Side-chain substitutions in a minibinder against the kinase RsbW

The target was the serine/threonine-protein kinase RsbW of Saccharopolyspora antimicrobica, possibly a single domain of it: MVASQVPGDMHPVDVVVPVRQDEVGLAAVAATVAREDGFSAELVDDLLVVVQAVGAVLDTLAVSQAAARWQFRPRADGLAISAEVRTECTVAWPVSTWTAWHVLHSLVSEVASQDLNRAQTHRVRITARWQGIDLPNVQDATADQ

The starting minibinder had 69 residues: SSSEESEEEEEDKAFLRRVVKRLPKRIAEFIRRFAKTDPKLLKLLAEVLKEMGLDEDAEEALEVLKEYQ

Co-folded model of the target and the binder:
């Protein structure tokens, strides 16, 4: 009956939404996940900006009429966010994508992209680990200069 | 060359304008974290903030930029 402790006992939330649409609905889902994971209202506002930034990256990479698959996975110290879309940008990202990426990188503690190029489809997955603003930041390391 | 750099700058500013439109009321904390990533983009952000009429936030971005120089 009592199994080994599983990180993130709450189920991941998995939604599929059209790119460039339904931002209000996606924000509501993210907010619900964050509140159930015990985040303060202030941290929920910051999460919503993170979600918007991930969406901006996807918007620059997605094929026409793409749908994005989002997953929100609660963690003990934050939230893992995953989103993926079909893309034709398999070799080099547009300049606008790199700018969006830098913005996203400024909002989260870890961010990565993964090319999921299989057979007939090319997809990109963006993963981010958001732990809130109160985390120790890189400034302590650069301040030693 | 310079013409290519101008086009990249315009695209960067257009994106930053879209980001600013979506930012919550926590612009000041975003500016500080953004400064740690790329000071050149911080300068562009300050220009965007001025163009959008967000003068107080633009002044904060410029003050943060001076701290990195």
């Amino acid at each position: 009956m009592v199994a080994s402790q599983v990180p993130g006992d709450m189920h991941p939330v998995d939604v599929v939404v059209p790119v460039r649409q339904d931002e209000v609905g996606l924000a509501a889902v993210a907010a619900t996940v964050a509140r159930e994971d015990g985040f303060s209202a202030e941290l929920v506002d910051d999460l919503l900006v993170v979600v918007q930034a991930v969406g901006a990256v996807l918007d620059t990479l997605a094929v026409s009429q793409a749908a994005a698959r989002w997953q929100f996975r609660p963690r003990a110290d934050g939230l893992a966010i995953s989103a993926e879309v079909r893309t034709e940008c398999t070799v080099a990202w547009p300049v606008s994508t790199w700018t969006a990426w830098h913005v996203l990188h400024s909002l989260v503690s870890e961010v990565a992209s993964q090319d999921l190029n299989r057979a007939q489809t090319h997809r990109v997955r963006i993963t981010a680990r958001w732990q809130g603003i109160d985390l120790p930041n890189v400034q302590d390391a650069t301040a030693d200069q | 060359s310079s013409s290519e750099e101008s086009e990249e700058e315009e695209e960067d500013k257009a994106f930053l304008r879209r980001v600013v439109k979506r930012l919550p009321k926590r612009i000041a904390e975003f500016i500080r974290r953004f400064a740690k990533t790329d000071p050149k983009l911080l300068k562009l952000l300050a220009e965007v903030l001025k163009e959008m009429g967000l003068d107080e936030d633009a002044e904060e971005a410029l003050e943060v930029l001076k701290e990195y120089q």

The site was largely helical, spanning target residues from Asp45 to Ala53 and from the loop residue Pro94 to Leu107. All structures and effects on binding described here were computed, not measured, with each verdict resting on a predicted interface. Every candidate was made from, and compared with, the best design so far, termed the reference. All substitutions were in the binder.

1. The substitutions p.Thr37Ser + p.Asp38Pro altered a loop of the starting design, which could not be placed reliably on the target. The candidate came out ahead in the prediction and became the reference. Both new residues lay against target His102. Proline restricts the backbone and may have steadied the loop, although the two effects were not separable.

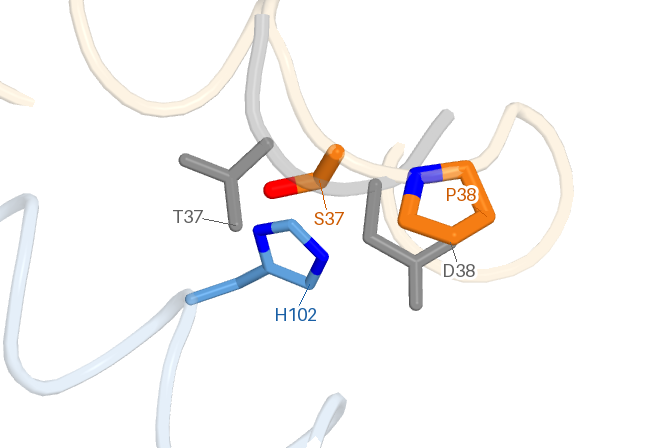
The p.Thr37Ser + p.Asp38Pro substitutions near target His102, with the old binder superposed on the new pose, old side chains in gray, new ones in orange and target residues in blue. In every panel, a dashed line is a polar contact in that particular model; a bond that most other predictions lack is treated as absent in the text.

2. In p.Asp12Ala + p.Arg22Ile, the outgoing helix 1 residues had touched target Thr99 and Val49, respectively. The calculation strongly favored the pair, which was carried forward. Ala12 met target Ser96 and Thr99, Ile22 met target Asp45 and Val49, and binder Glu8 and Phe15 gained contacts. Removing charges from this closely packed face plausibly made it easier to bury.

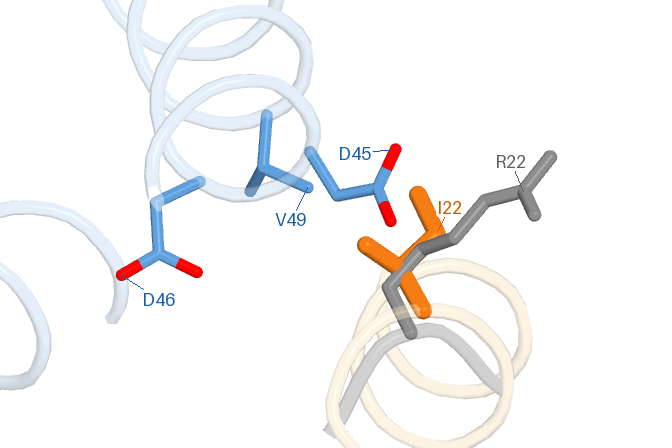
The p.Arg22Ile substitution near target Asp45, Asp46 and Val49, with the old binder superposed on the new pose.

3. Next came p.Phe34Met + p.Ala61Val. Binder Phe34, in helix 2, had rested on target His102, Val103 and Ser106; Ala61, in helix 4, had no stable target contact. This candidate was disfavored and set aside. Met34 and binder Ser37 both lost their packing with target His102, suggesting that a flexible chain supported this patch less well than a ring.

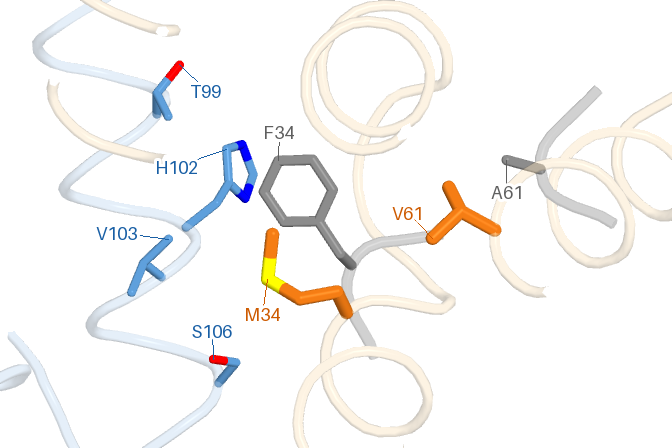
The p.Phe34Met + p.Ala61Val candidate, with target Thr99, His102, Val103 and Ser106.

4. Within p.Ala28Pro + p.Leu41Val + p.Val64Ile, only Leu41, in helix 3, had been a consistent interface residue, touching target Trp98, Thr99 and His102. The prediction put the candidate ahead, making it the reference. Val41 kept the latter two partners, while Pro28 and Ile64 stayed off the interface. Binder Glu8 gained a hydrogen bond to target Ser96 and binder Leu23 reached target Asp46 and Leu107, though Pro38 left target His102. The binder may have seated better overall, through any of these substitutions.

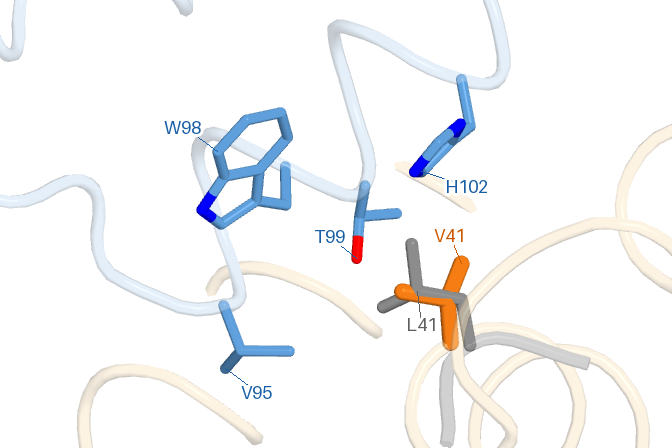
The p.Leu41Val substitution among target Val95, Trp98, Thr99 and His102.

5. The pair p.Glu9Asp + p.Leu44Lys concerned target Val95, which Glu9 had grazed and Leu44 had packed against. It came out far behind in the prediction. Asp9 made no lasting contact, Lys44 only brushed the valine, and binder Glu8 lost its hydrogen bond. A charged side chain was probably a poor cover for this nonpolar spot.

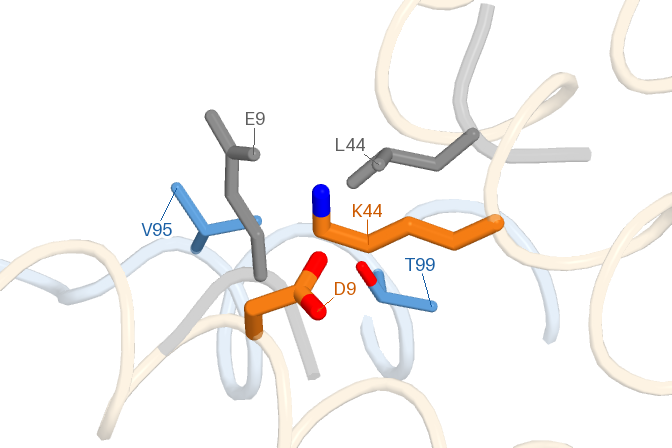
The p.Glu9Asp + p.Leu44Lys substitutions near target Val95 and Thr99.

6. Both aromatic residues replaced in p.Phe15Met + p.Arg32Ile + p.Phe34Thr had been at the interface: Phe15 on target Gln52, Ala53, Ala100 and Val103, and Phe34 on target His102 and Val103. Arg32 had no regular partner there. The calculation strongly disfavored the set. Met15 lost target Gln52, and neither Ile32 nor Thr34 held any target contact. Reduced hydrophobic coverage was a likely cause.

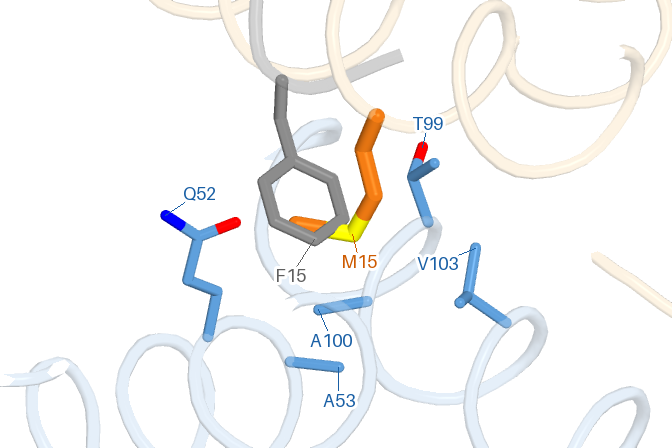
The p.Phe15Met substitution among target Gln52, Ala53, Thr99, Ala100 and Val103.

7. Before p.Glu8Asp + p.Ile22Leu, Glu8 had touched target Pro94 and hydrogen-bonded to Ser96, while Ile22 lay on target Asp45 and Val49. The prediction was essentially level, and the reference stood. Asp8 kept those interactions and added hydrogen bonds to the target backbone at Val95 and Ser96; Leu22 retained only target Val49. Either both conservative changes were tolerated or their effects cancelled.

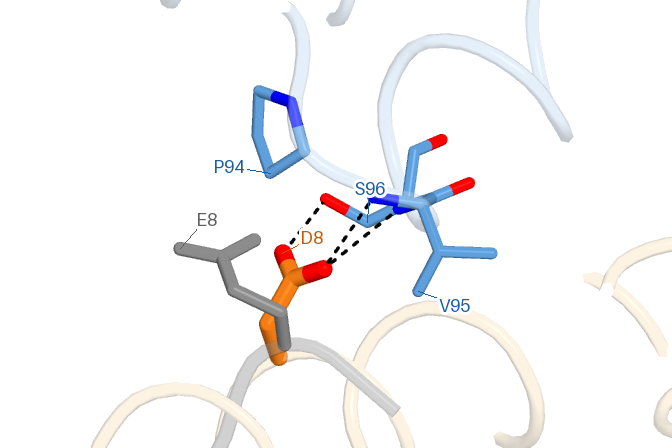
The p.Glu8Asp substitution beside target Pro94, Val95 and Ser96.

8. The substitutions p.Phe34Met + p.Ser37Thr replaced two neighbors of target His102, of which Ser37 also hydrogen-bonded to it. This candidate fell far behind in the prediction. Met34 touched only target Val103, and Thr37 met the histidine without the hydrogen bond. As in candidate 3, a looser fit around that ring may have been responsible.

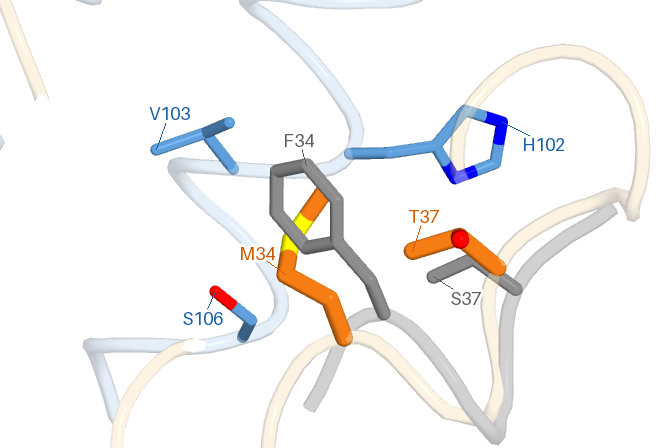
The p.Phe34Met + p.Ser37Thr substitutions near target His102, Val103 and Ser106, with the old binder superposed on the new pose.

9. In p.Glu11Gly + p.Arg26Asn, Glu11 had lain against target Ser96, while Arg26, in helix 2, had formed a salt bridge with target Asp46 and touched Leu107. The calculation disfavored the pair heavily. No reliable pose remained, so the reasons were conjectural: glycine tends to destabilize helices, and asparagine lacks arginine's reach and charge.

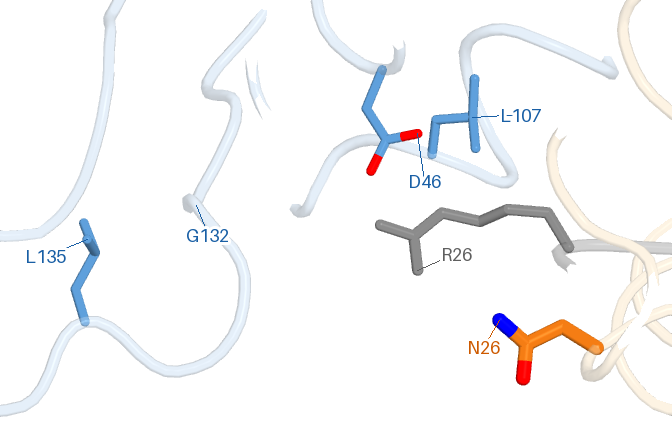
The p.Arg26Asn substitution, with target Asp46 and Leu107.

10. The candidate p.Leu16Asn + p.Arg33Lys + p.Leu44Arg changed residues that had rested on target Thr99, Ser106 and Val95, respectively. It came out far behind in the prediction and could not be positioned with confidence. Making two interface leucines polar seemed a likelier cause than the conservative change at position 33.

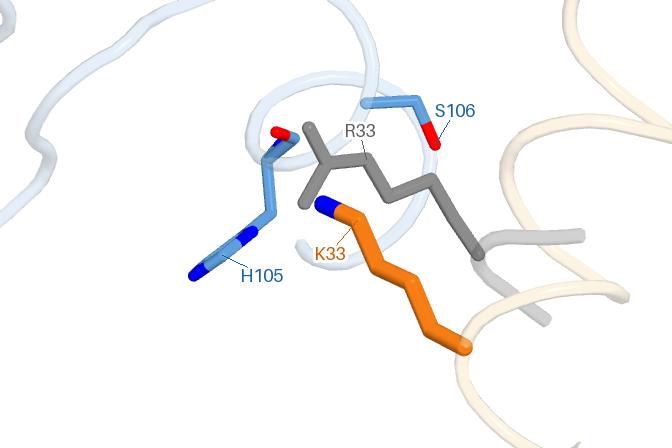
The p.Arg33Lys substitution near target His105 and Ser106, with the candidate superposed on the reference pose.

11. With p.Glu11Gln + p.Arg26Gln, neutral amides replaced the acid beside target Ser96 and the base paired with target Asp46. The candidate was strongly disfavored. Gln11 only skimmed the serine, and Gln26 kept target Leu107 but formed no salt bridge. Losing that ion pair offered one explanation, though Glu11 may also have mattered.

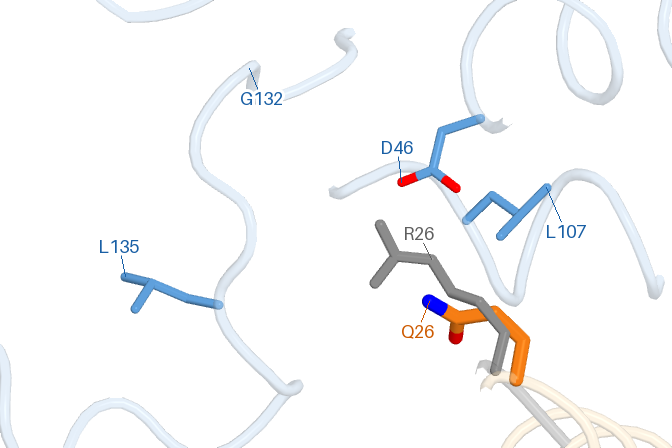
The p.Arg26Gln substitution near target Asp46 and Leu107.

12. The set p.Phe30Ile + p.Arg32Trp + p.Phe34Val lay in helix 2, where Phe30 had covered target Ser106 and Leu107, Phe34 had covered target His102 and Val103, and Arg32 was off the interface. The prediction placed it behind the reference. Ile30 scarcely reached its partners, Val34 kept only the histidine, and Trp32 found none. The shorter, β-branched side chains presumably left the surface underfilled.

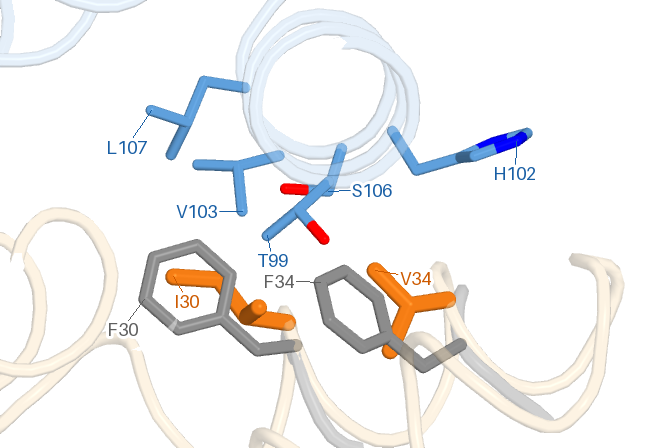
The p.Phe30Ile and p.Phe34Val substitutions, with target His102, Val103, Ser106 and Leu107.

13. In p.Arg26Phe + p.Phe34Tyr, aromatic residues replaced the partner of target Asp46 and the ring on target His102 and Val103. The calculation disfavored this by a wide margin. Phe26 touched target Ile133 instead, and Tyr34 retained only the histidine. The new hydrophobic contact apparently did not offset the lost salt bridge and packing.

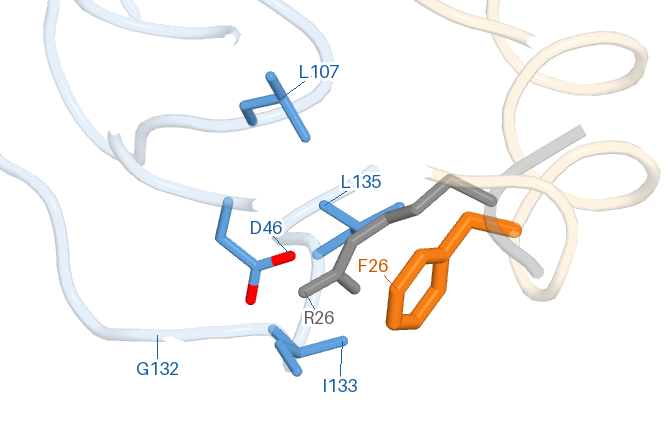
The p.Arg26Phe substitution, with target Asp46, Leu107 and Ile133.

14. The pair p.Phe30Leu + p.Arg32Gln altered the ring on target Ser106 and Leu107 and an arginine outside the interface. It came out about even in the prediction, leaving the reference in place. Leu30 lay on target Val103 instead, and Gln32 remained uninvolved. Position 30 thus seemed not to require an aromatic residue, provided some hydrophobic packing was maintained.

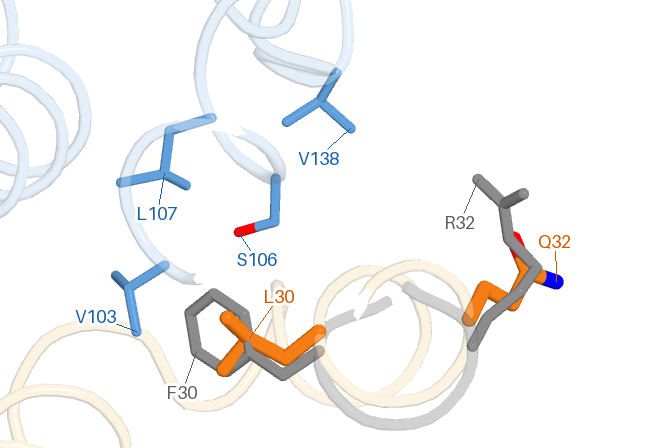
The p.Phe30Leu + p.Arg32Gln candidate, with target Val103, Ser106 and Leu107.

15. The residues changed in p.Glu11Gln + p.Phe30Trp had contacted target Ser96 and target Ser106 and Leu107, respectively. The candidate was strongly disfavored by the calculation. Trp30 met target Val103 and hydrogen-bonded to Ser106, Gln11 touched the target only lightly, and binder Val41 lost target His102. The indole may have been too bulky, but p.Glu11Gln, shared with candidate 11, was also suspect.

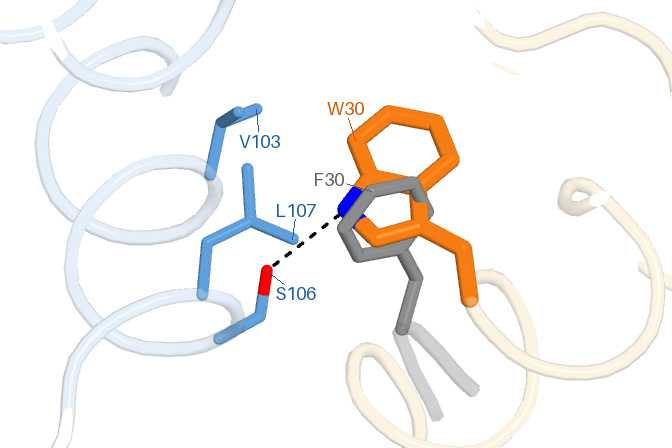
The p.Phe30Trp substitution among target Val103, Ser106 and Leu107.

16. In p.Glu9Trp + p.Arg32Lys, Glu9 had made only glancing contact with target Val95, and Arg32 no persistent contact. The candidate came out behind in the prediction. Trp9 packed against the valine, but the hydrogen bonds from binder Glu8 to target Ser96 and from binder Ser37 to target His102 disappeared. The large ring may have disturbed the seating.

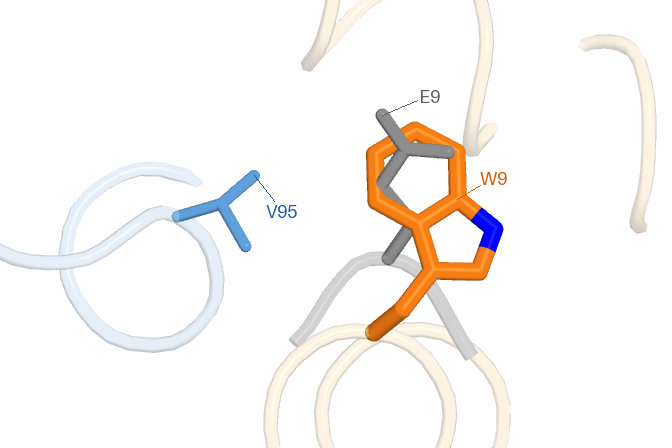
The p.Glu9Trp substitution beside target Val95.

17. The substitutions p.Glu8Asp + p.Phe15Ile replaced the acid at target Pro94 and Ser96 and the ring among target Gln52, Ala53, Ala100 and Val103. The prediction left this pair far behind. The binder shifted: Ile15 exchanged target Gln52 for Ala56, and Asp8 moved to hydrogen-bond with target Thr99 and the Ala100 backbone. Since Asp8 had been accommodated in candidate 7, losing Phe15 was the likelier cause.

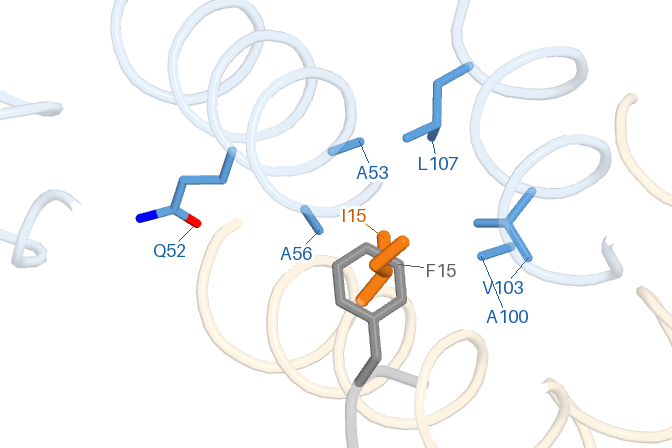
The p.Phe15Ile substitution among target Gln52, Ala53, Ala56, Ala100 and Val103.

18. In p.Arg26Leu + p.Arg32Tyr, the first arginine had engaged target Asp46 and Leu107, whereas the second had no stable target partner. The calculation strongly disfavored the candidate. Leu26 just brushed target Ser106 and Leu107, Tyr32 stayed clear, and binder Leu23 lost target Asp45 and Asp46. Because position 32 had accepted a change in candidate 14, the missing salt bridge was the more plausible explanation.

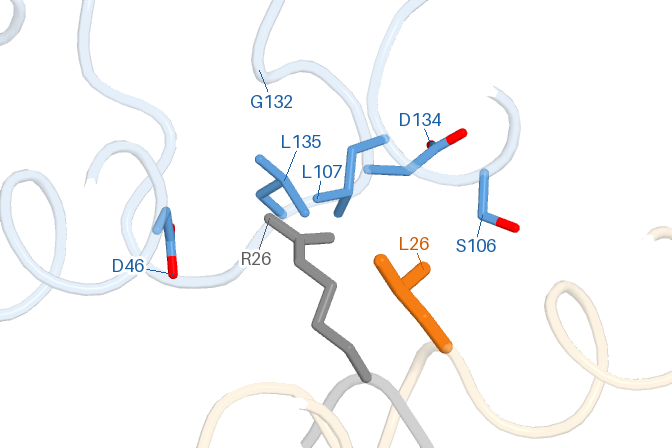
The p.Arg26Leu substitution, with target Asp46, Ser106 and Leu107.

The best design overall was candidate 4, carrying p.Asp12Ala + p.Arg22Ile + p.Ala28Pro + p.Thr37Ser + p.Asp38Pro + p.Leu41Val + p.Val64Ile. It came out far ahead of the start, with a confidently predicted interface: SSSEESEEEEEAKAFLRRVVKILPKRIPEFIRRFAKSPPKVLKLLAEVLKEMGLDEDAEEALEILKEYQ

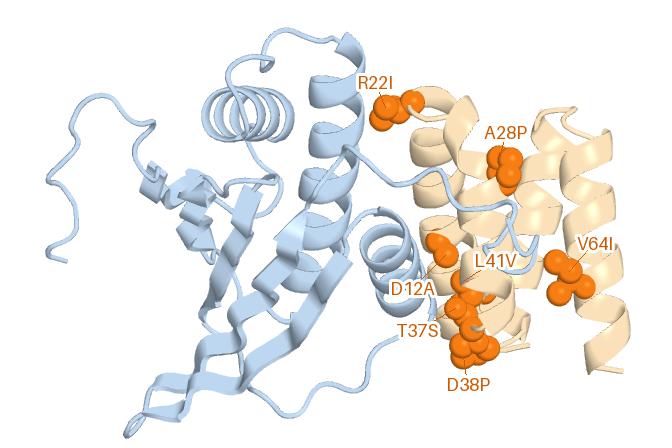
The whole final complex, with the target in pale blue, the binder in pale orange and side chains differing from the start as orange spheres.

Because substitutions always came in combination, preferences at individual positions remained inferences. The predictions favored a nonpolar face on binder helix 1, with Phe15 between the target helices, a small Ala12, Leu16 on target Thr99, and Val19, Ile22 or Leu22, and Leu23 around target Val49. They also favored Phe34 over target His102 and Val103, phenylalanine or leucine at position 30, Val41 at target Thr99 and His102, and Leu44 on target Val95.

Around this core, the calculations favored Arg26 paired with target Asp46, Ser37 hydrogen-bonded to target His102, and acidic residues at binder positions 8 and 11 near target Ser96. They argued against neutralizing Arg26 or Glu11, replacing Phe15 or Phe34, putting polar side chains at positions 16 and 44, and adding tryptophan at positions 9 or 30.